Reading a nanobody interface on ComFB

The surface this nanobody covers is a mostly helical patch of the late competence development protein ComFB, from Pseudomonadota. Glutamates lie along one side of it, next to a stretch of small and aliphatic residues that continues onto a neighbouring helix.

The target sequence, which may be one domain of the protein, is: MSVLEQIHNHHEGEVVEAIARHLKDHPGFAGDADVLGDIACLALNRLPPRYIRHSVDYAFYRSEQERLETARAIEEAVQYAFAFVTRREPR

The starting nanobody is: EVQLVESGGGLVQPGGSLRLSCAASGGTYRIYGLGWFRQAPGKEREFVAAIFILSGVTAYADSVKGRFTISADNSKNTAYLQMNSLKPEDTAVYYCAKIGVLFRFDWGQGTLVTVSS

Co-folded model of the target and the binder:
Amino acid sequence: MSVLEQIHNHHEGEVVEAIARHLKDHPGFAGDADVLGDIACLALNRLPPRYIRHSVDYAFYRSEQERLETARAIEEAVQYAFAFVTRREPR
Amino acid sequence: EVQLVESGGGLVQPGGSLRLSCAASGGTYRIYGLGWFRQAPGKEREFVAAIFILSGVTAYADSVKGRFTISADNSKNTAYLQMNSLKPEDTAVYYCAKIGVLFRFDWGQGTLVTVSS
């Protein structure tokens, strides 16, 4: 059994939700799994790596300040990813 | 392994309504959203609607806005698609999709909707 199948990035759920909130500004992206996957990948790669097996432990130990800072970082990473993808012009 | 079960398809007259259901069950998978795609004969599968489980944010294809409404029961990992003012061009097999990280879609088996004029 692959160890990679047992771990996940702690930020992934919040990144997906942040991307969803931006879809109203990019309505052509909503069904485009490749573009949305690229955006998610770009955003996750701009965040500190937080790979975990037991996400409950990390959720219990974050301070309110750390939660707010993380939410801000996620929003900034997603904004960057959307800007990056939209600047890559099709020909 | 996650299983997707669609239901609610059938034959309906133009102007009519149907409600589709999609239940996701099984496994320990993280499900971040549920959605609907459709495929008419000889055409490519196209996006219809999606709902994201934590936020409740919805997205719709332009061709169905104002006529279709997606909703969710998060306690059951179930999404519903209310289809109103149906037109013959809505005839298709409707597929439920699970939305995972990196927006990989896992598909159900589909339910046929026929709108006959």
């Amino acid at each position: 059994m692959s160890v990679l199948e047992q771990i996940h990035n702690h930020h992934e759920g919040e990144v997906v939700e942040a991307i969803a909130r931006h879809l109203k500004d990019h309505p052509g992206f909503a069904g485009d799994a490749d573009v949305l996957g690229d955006i998610a990948c770009l955003a996750l790669n701009r965040l500190p790596p937080r790979y975990i097996r037991h996400s409950v432990d990390y959720a219990f130990y974050r301070s309110e300040q750390e939660r707010l800072e993380t939410a801000r970082a996620i929003e900034e990473a997603v904004q960057y990813a959307f800007a990056f993808v939209t600047r890559r012009e099709p020909r | 392994e996650v299983q997707l079960v669609e239901s609610g398809g059938g034959l309906v007259q133009p102007g009519g309504s149907l409600r589709l259901s999609c239940a996701a069950s099984g496994g320990t998978y993280r499900i971040y959203g549920l959605g609907w795609f459709r495929q008419a004969p000889g055409k490519e599968r196209e996006f219809v609607a999606a709902i994201f489980i934590l936020s409740g944010v919805t997205a719709y294809a332009d061709s169905v806005k104002g006529r279709f409404t997606i909703s969710a029961d998060n306690s059951k990992n179930t999404a519903y698609l209310q289809m109103n003012s149906l037109k013959p061009e809505d005839t298709a097999v409707y597929y439920c999709a699970k939305i995972g990280v990196l927006f990989r879609f896992d598909w159900g088996q589909g339910t046929l909707v026929t709108v006959s004029s």

Residues are numbered sequentially along each chain, with no antibody numbering scheme. Every structure and outcome here comes from computation, and nothing has been measured in an assay. Each mutant is built on the best design so far and compared with it, and all substitutions are in the binder.

Does S55G+L102R strengthen the nanobody's hold on the target? No, predicted binding gets weaker. In the starting design, S55 in CDR2 hydrogen bonds to the target's E17, and L102 in CDR3 rests against the target's A40 and C41. The mutant has no reliable pose, so its contacts cannot be read. Glycine removes a hydroxyl and arginine brings charge to a nonpolar spot, and either could be responsible.

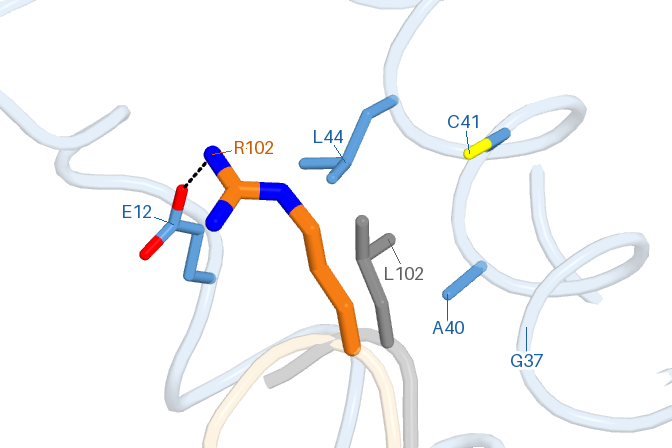
L102R is shown near the target's G37, A40, C41 and L44, with the old side chain gray, the new one orange and target residues blue. Only one of the repeated predictions is pictured each time, with dashes for its possible hydrogen bonds; only those that persist from model to model count as bonds in the text.

What would you expect A59W+L102W to do to binding, if anything? Probably weaken it, according to the prediction. A59 in CDR2 only grazes the target's L23 and A30, while L102 already fits against the target's A40 and C41. With tryptophan at both positions, the model cannot place the binder with confidence. The large rings may crowd the interface, though the pair does not reveal which matters.

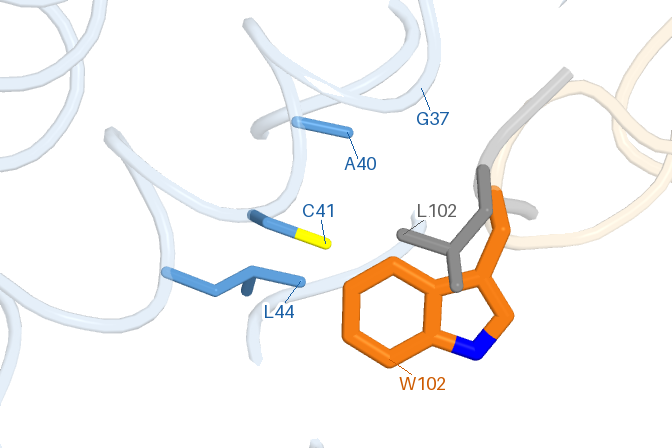
L102W is shown with the target's G37, A40, C41 and L44.

What is your best estimate: does Y29F+I53P strengthen, weaken or preserve binding? It preserves it, by the computed estimate. Position 29 in CDR1 has no consistent contact with either ring, and position 53 in CDR2 just brushes the target's E17 before and after. Nearby, the binder's F52 trades the target's L23 for E17, and framework F37 reaches the target's G31. These shifts bring no net gain, so the starting design stays.

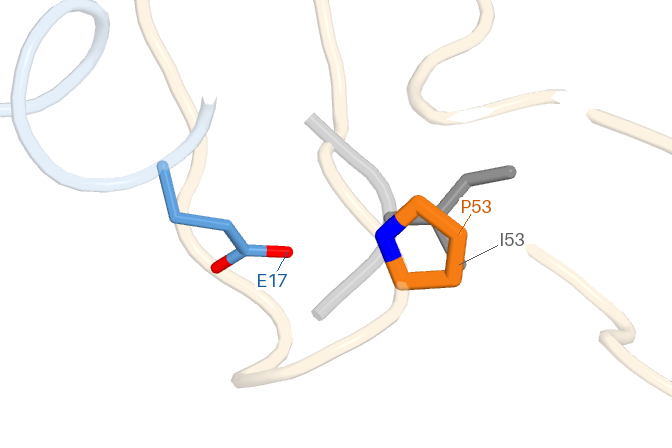
I53P is shown beside the target's E17.

Would you call F103Y beneficial, detrimental or neutral? Detrimental to predicted binding. F103 in CDR3 nestles among the target's V16, I19, L36 and A40, a hydrophobic site formed between helices. Tyrosine adds only a hydroxyl, yet no dependable pose emerges. A likely reason is that the site offers this polar group neither room nor a hydrogen-bonding partner to make up for the water it sheds.

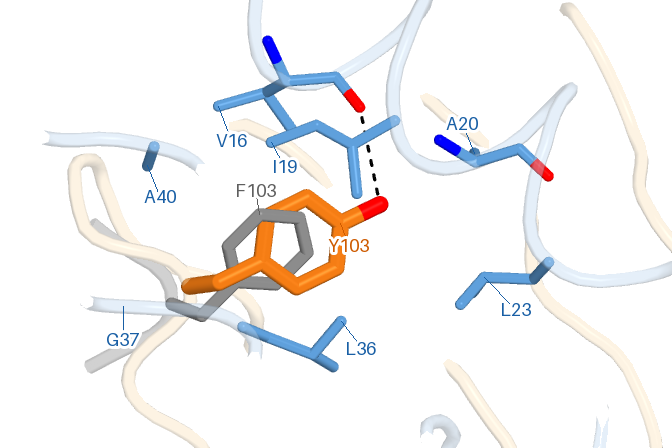
F103Y is shown among the target's V16, I19, A20, L23, L36, G37 and A40.

Compared with the best design so far, does the F52L mutant bind better? No, modelled binding declines. F52 in CDR2 lies across the target's V16, A20 and L23, which follow successive turns of one helix. The leucine mutant does not settle into a trustworthy pose. Leucine is also hydrophobic, so the result suggests that the reach and flat shape of the ring matter here.

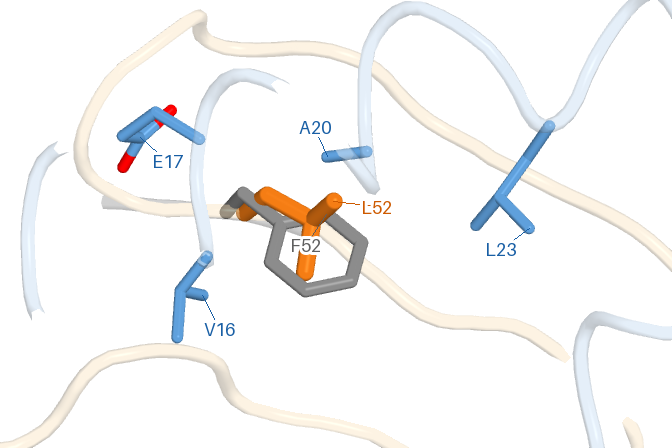
F52L, laid onto the earlier design's pose, is shown with the target's V16, E17, A20 and L23.

Does L54S+F105G tighten the binder's grip? No, the computed grip loosens. L54 in CDR2 leans on the target's E17 and hydrogen bonds to it through the backbone, while F105 in CDR3 covers the target's A33. The mutant's placement is too uncertain to interpret. Both substitutions strip away nonpolar surface, and glycine also makes a loop more flexible, but their effects cannot be separated.

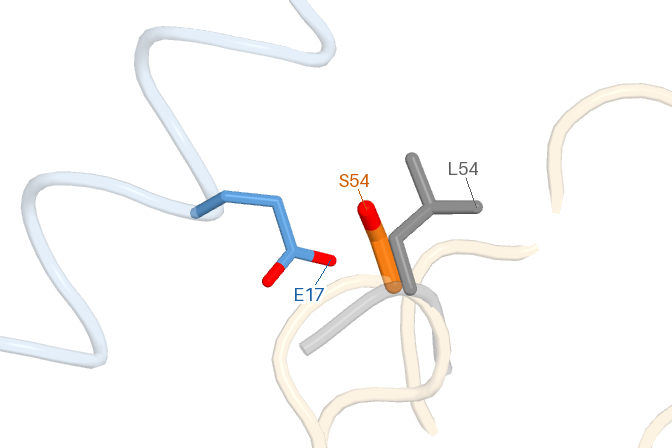
L54S, laid onto the earlier design's pose, is shown next to the target's E17.

What do you expect from F52P? Probably weaker binding, the model says. The ring that spans the target's V16, A20 and L23 gives way to a short side chain tied to its own backbone, and again no convincing pose results. As with leucine, lost coverage of the helix is a plausible cause, and proline may also distort CDR2.

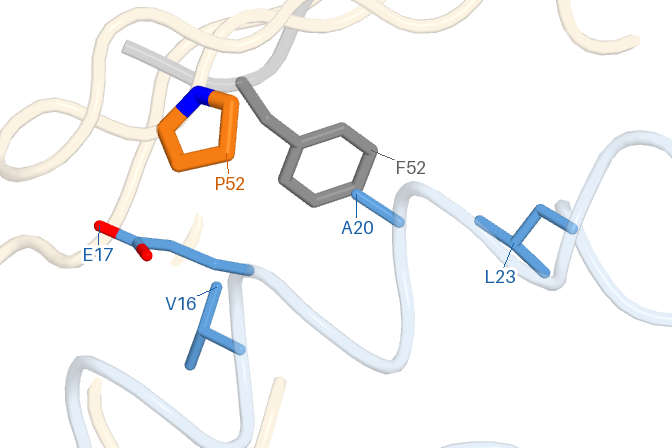
F52P is shown with the target's V16, E17, A20 and L23.

Would you estimate that S55I+L102M strengthens, weakens or preserves binding? It weakens it, by this prediction. Isoleucine cannot supply the hydroxyl that the binder's S55 offers the target's E17, and methionine puts a more flexible chain where L102 meets the target's A40 and C41. The model finds no secure arrangement for the mutant. Every change to L102 has come with a second substitution, so its own share of these losses is unknown.

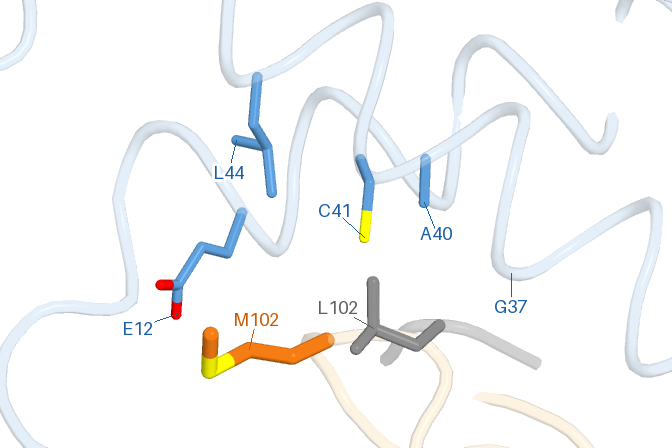
L102M is shown near the target's G37, A40, C41 and L44.

Which label fits V101I+F105M: beneficial, detrimental or neutral? Neutral, as computed. In CDR3, isoleucine at 101 sits against the target's E12 just as valine does, while methionine at 105 only skims the target's A33, which phenylalanine covers. The binder's F52 again shifts from the target's L23 toward E17. These CDR3 positions appear to tolerate other nonpolar residues, but the pair is not kept.

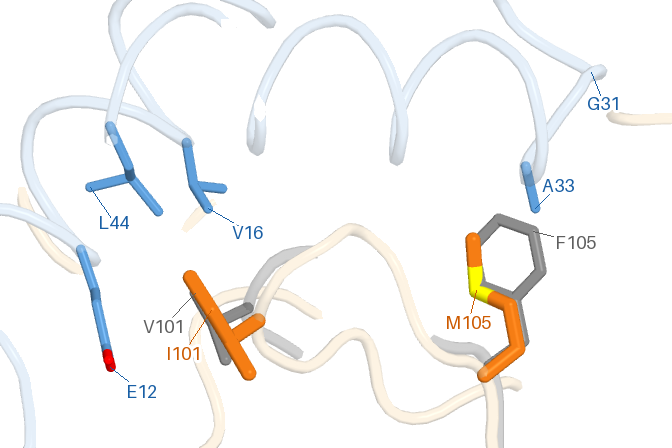
V101I+F105M is shown with the target's E12, V16, G31, A33 and L44.

Set against the best design so far, has L54R+V57I improved binding? Yes, predicted binding improves. In CDR2, R54 keeps leucine's packing and backbone hydrogen bond with the target's E17. I57 keeps valine's contact with the target's A20 and extends to its R21. The extra reach of isoleucine may help, as may a positive charge near the target's glutamates, although R54 forms no salt bridge here. Neither can be credited alone, and both are carried forward.

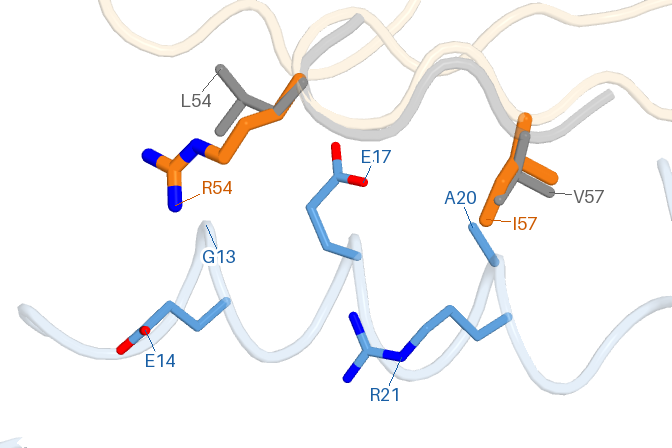
L54R+V57I is shown with the target's G13, E14, E17, A20 and R21.

Does Y32H make the nanobody hold on more firmly? No, the modelled hold weakens. Y32 in CDR1 hydrogen bonds to the target's E12 and lies against its E12, G13 and V16. Histidine still touches E12 and V16 but loses the hydrogen bond and the contact with G13. The shorter ring probably cannot cover the helix and reach the carboxylate at once.

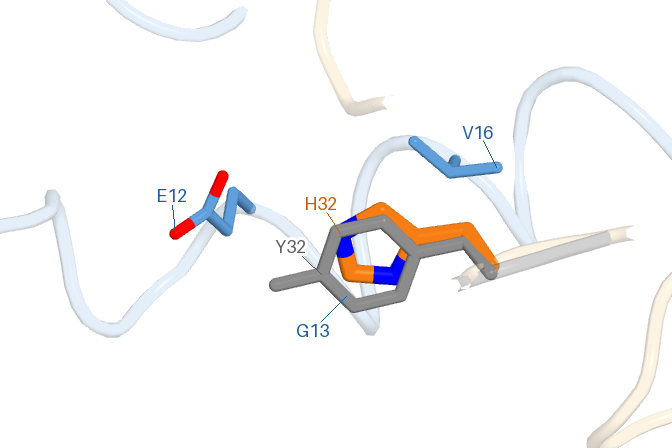
Y32H is shown with the target's E12, G13 and V16.

What, if anything, would you expect Y29D to do? Probably little, going by the prediction. In the best design so far, Y29 now rests on the target's loop residue H8 and hydrogen bonds to it. Aspartate makes no lasting contact, and the backbone hydrogen bond from the binder's R54 to the target's E17 also disappears. Those contacts seem dispensable, but with nothing gained, tyrosine stays.

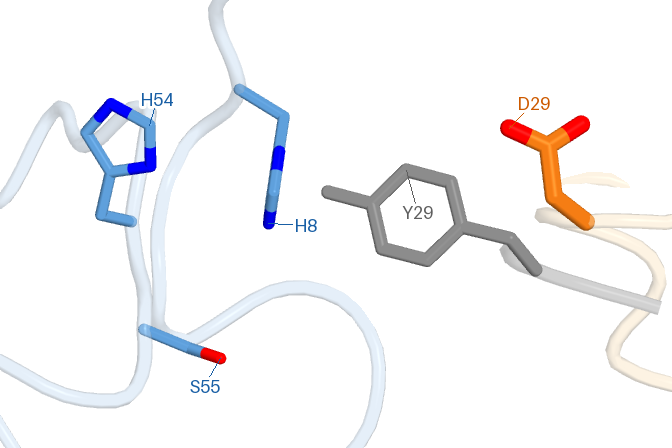
Y29D is shown with the target's own H8, H54 and S55.

By your estimate, does F105L strengthen, weaken or preserve binding? It strengthens it, by the model's estimate. Leucine sits on the target's A33 as phenylalanine does, and the binder's nearby F103 gains contact with the target's G37. A compact, branched side chain may let CDR3 settle closer to that helix. This would fit the lighter touch of methionine and the loss seen with glycine, though both came in pairs. F105L joins the best design so far.

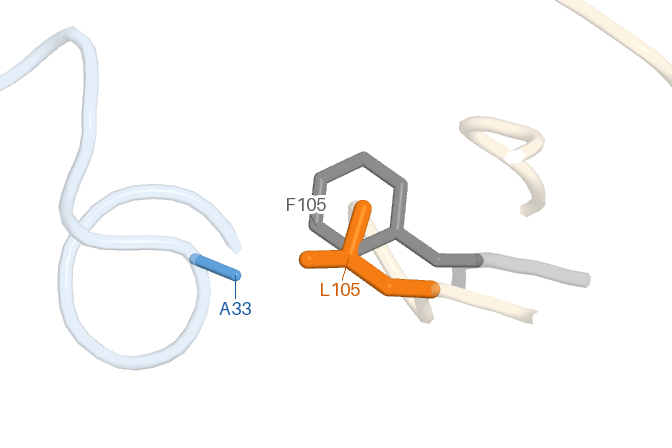
F105L is shown against the target's A33.

Is F52Y beneficial, detrimental or neutral? Strongly detrimental, in the prediction. Tyrosine keeps contact with the target's V16 and A20 but loses its L23, and the binder's R54 loses its backbone hydrogen bond to the target's E17. Each of those losses has appeared in a neutral mutant, so the contacts alone do not explain so large a drop. The hydroxyl may be costly to bury against this nonpolar surface.

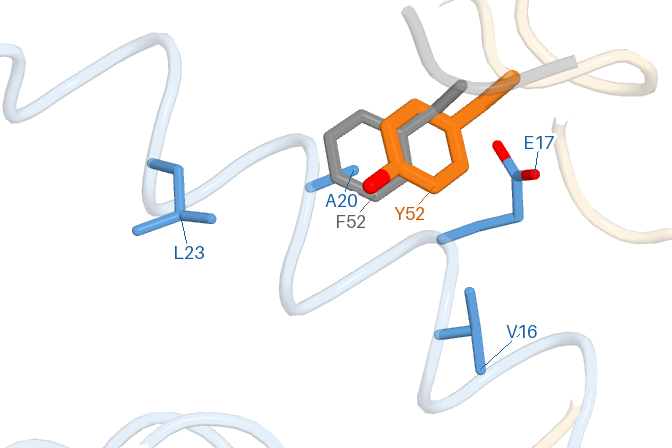
F52Y is shown with the target's V16, E17, A20 and L23.

Does the V101P mutant improve on the best design so far? Yes, computed binding improves. Proline meets the target's E12 as valine and isoleucine do, and the binder's F103 actually gives up contact with the target's A40. The contacts therefore do not account for the gain. Proline restricts the backbone and may hold CDR3 in a favorable shape. V101P is kept.

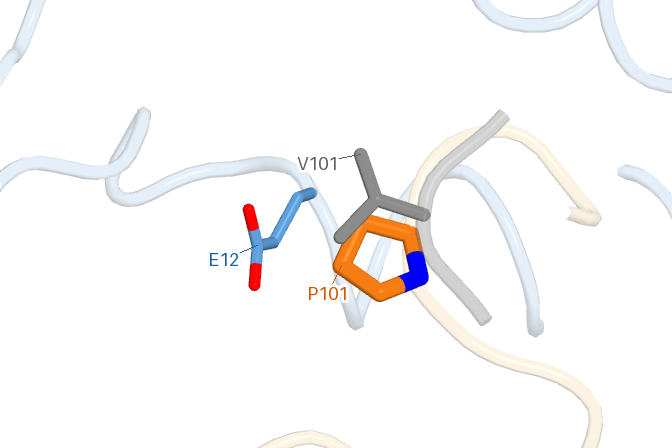
V101P is shown beside the target's E12.

Does S55H strengthen binding to the target? No, binding is predicted to weaken. The binder's S55 hydrogen bonds to the target's E17 through both backbone and side chain, whereas histidine hardly reaches it. The binder's R54 gains a salt bridge with the target's E14 and I57 picks up its E17, but F52 slips off its L23. Serine's small size and hydroxyl seem to suit this spot, which also fits the paired glycine and isoleucine mutants. Serine stays.

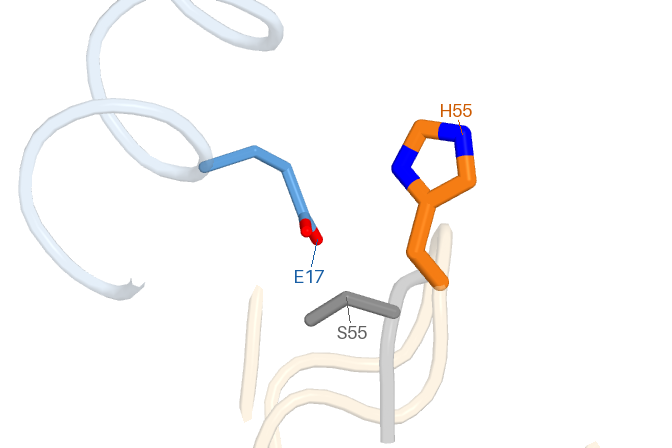
S55H is shown beside the target's E17.

The best design overall carries L54R+V57I+V101P+F105L. Its predicted binding is far better than that of the starting nanobody, and its modelled interface is moderately confident.

Its sequence is: EVQLVESGGGLVQPGGSLRLSCAASGGTYRIYGLGWFRQAPGKEREFVAAIFIRSGITAYADSVKGRFTISADNSKNTAYLQMNSLKPEDTAVYYCAKIGPLFRLDWGQGTLVTVSS

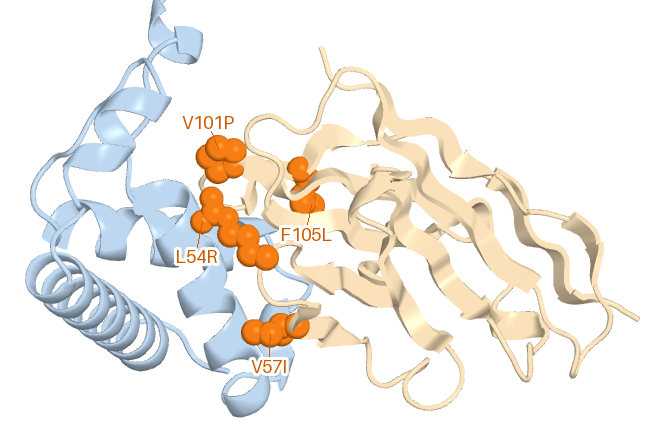
The whole final complex is shown with the target pale blue, the binder pale orange and the side chains that differ from the start as orange spheres.

For this target, the predictions favor a hydrophobic centre of two phenylalanines, with the binder's F52 across the target's V16, A20 and L23, and F103 among its V16, I19 and L36. Beside them they favor well-placed hydrogen bond donors, Y32 for the target's E12 and S55 for its E17. Around this core they favor leucine at binder position 105 over the target's A33, proline at 101, and R54 together with I57 along the helix bearing the target's E17 and R21. The binder's L102 is best left against the target's A40 and C41, though it was never changed alone, while positions 29 and 53 appear more forgiving. The predictions argue against adding a hydroxyl to either central phenylalanine, shrinking the ring at 52, or replacing the donors at 32 and 55 with histidine.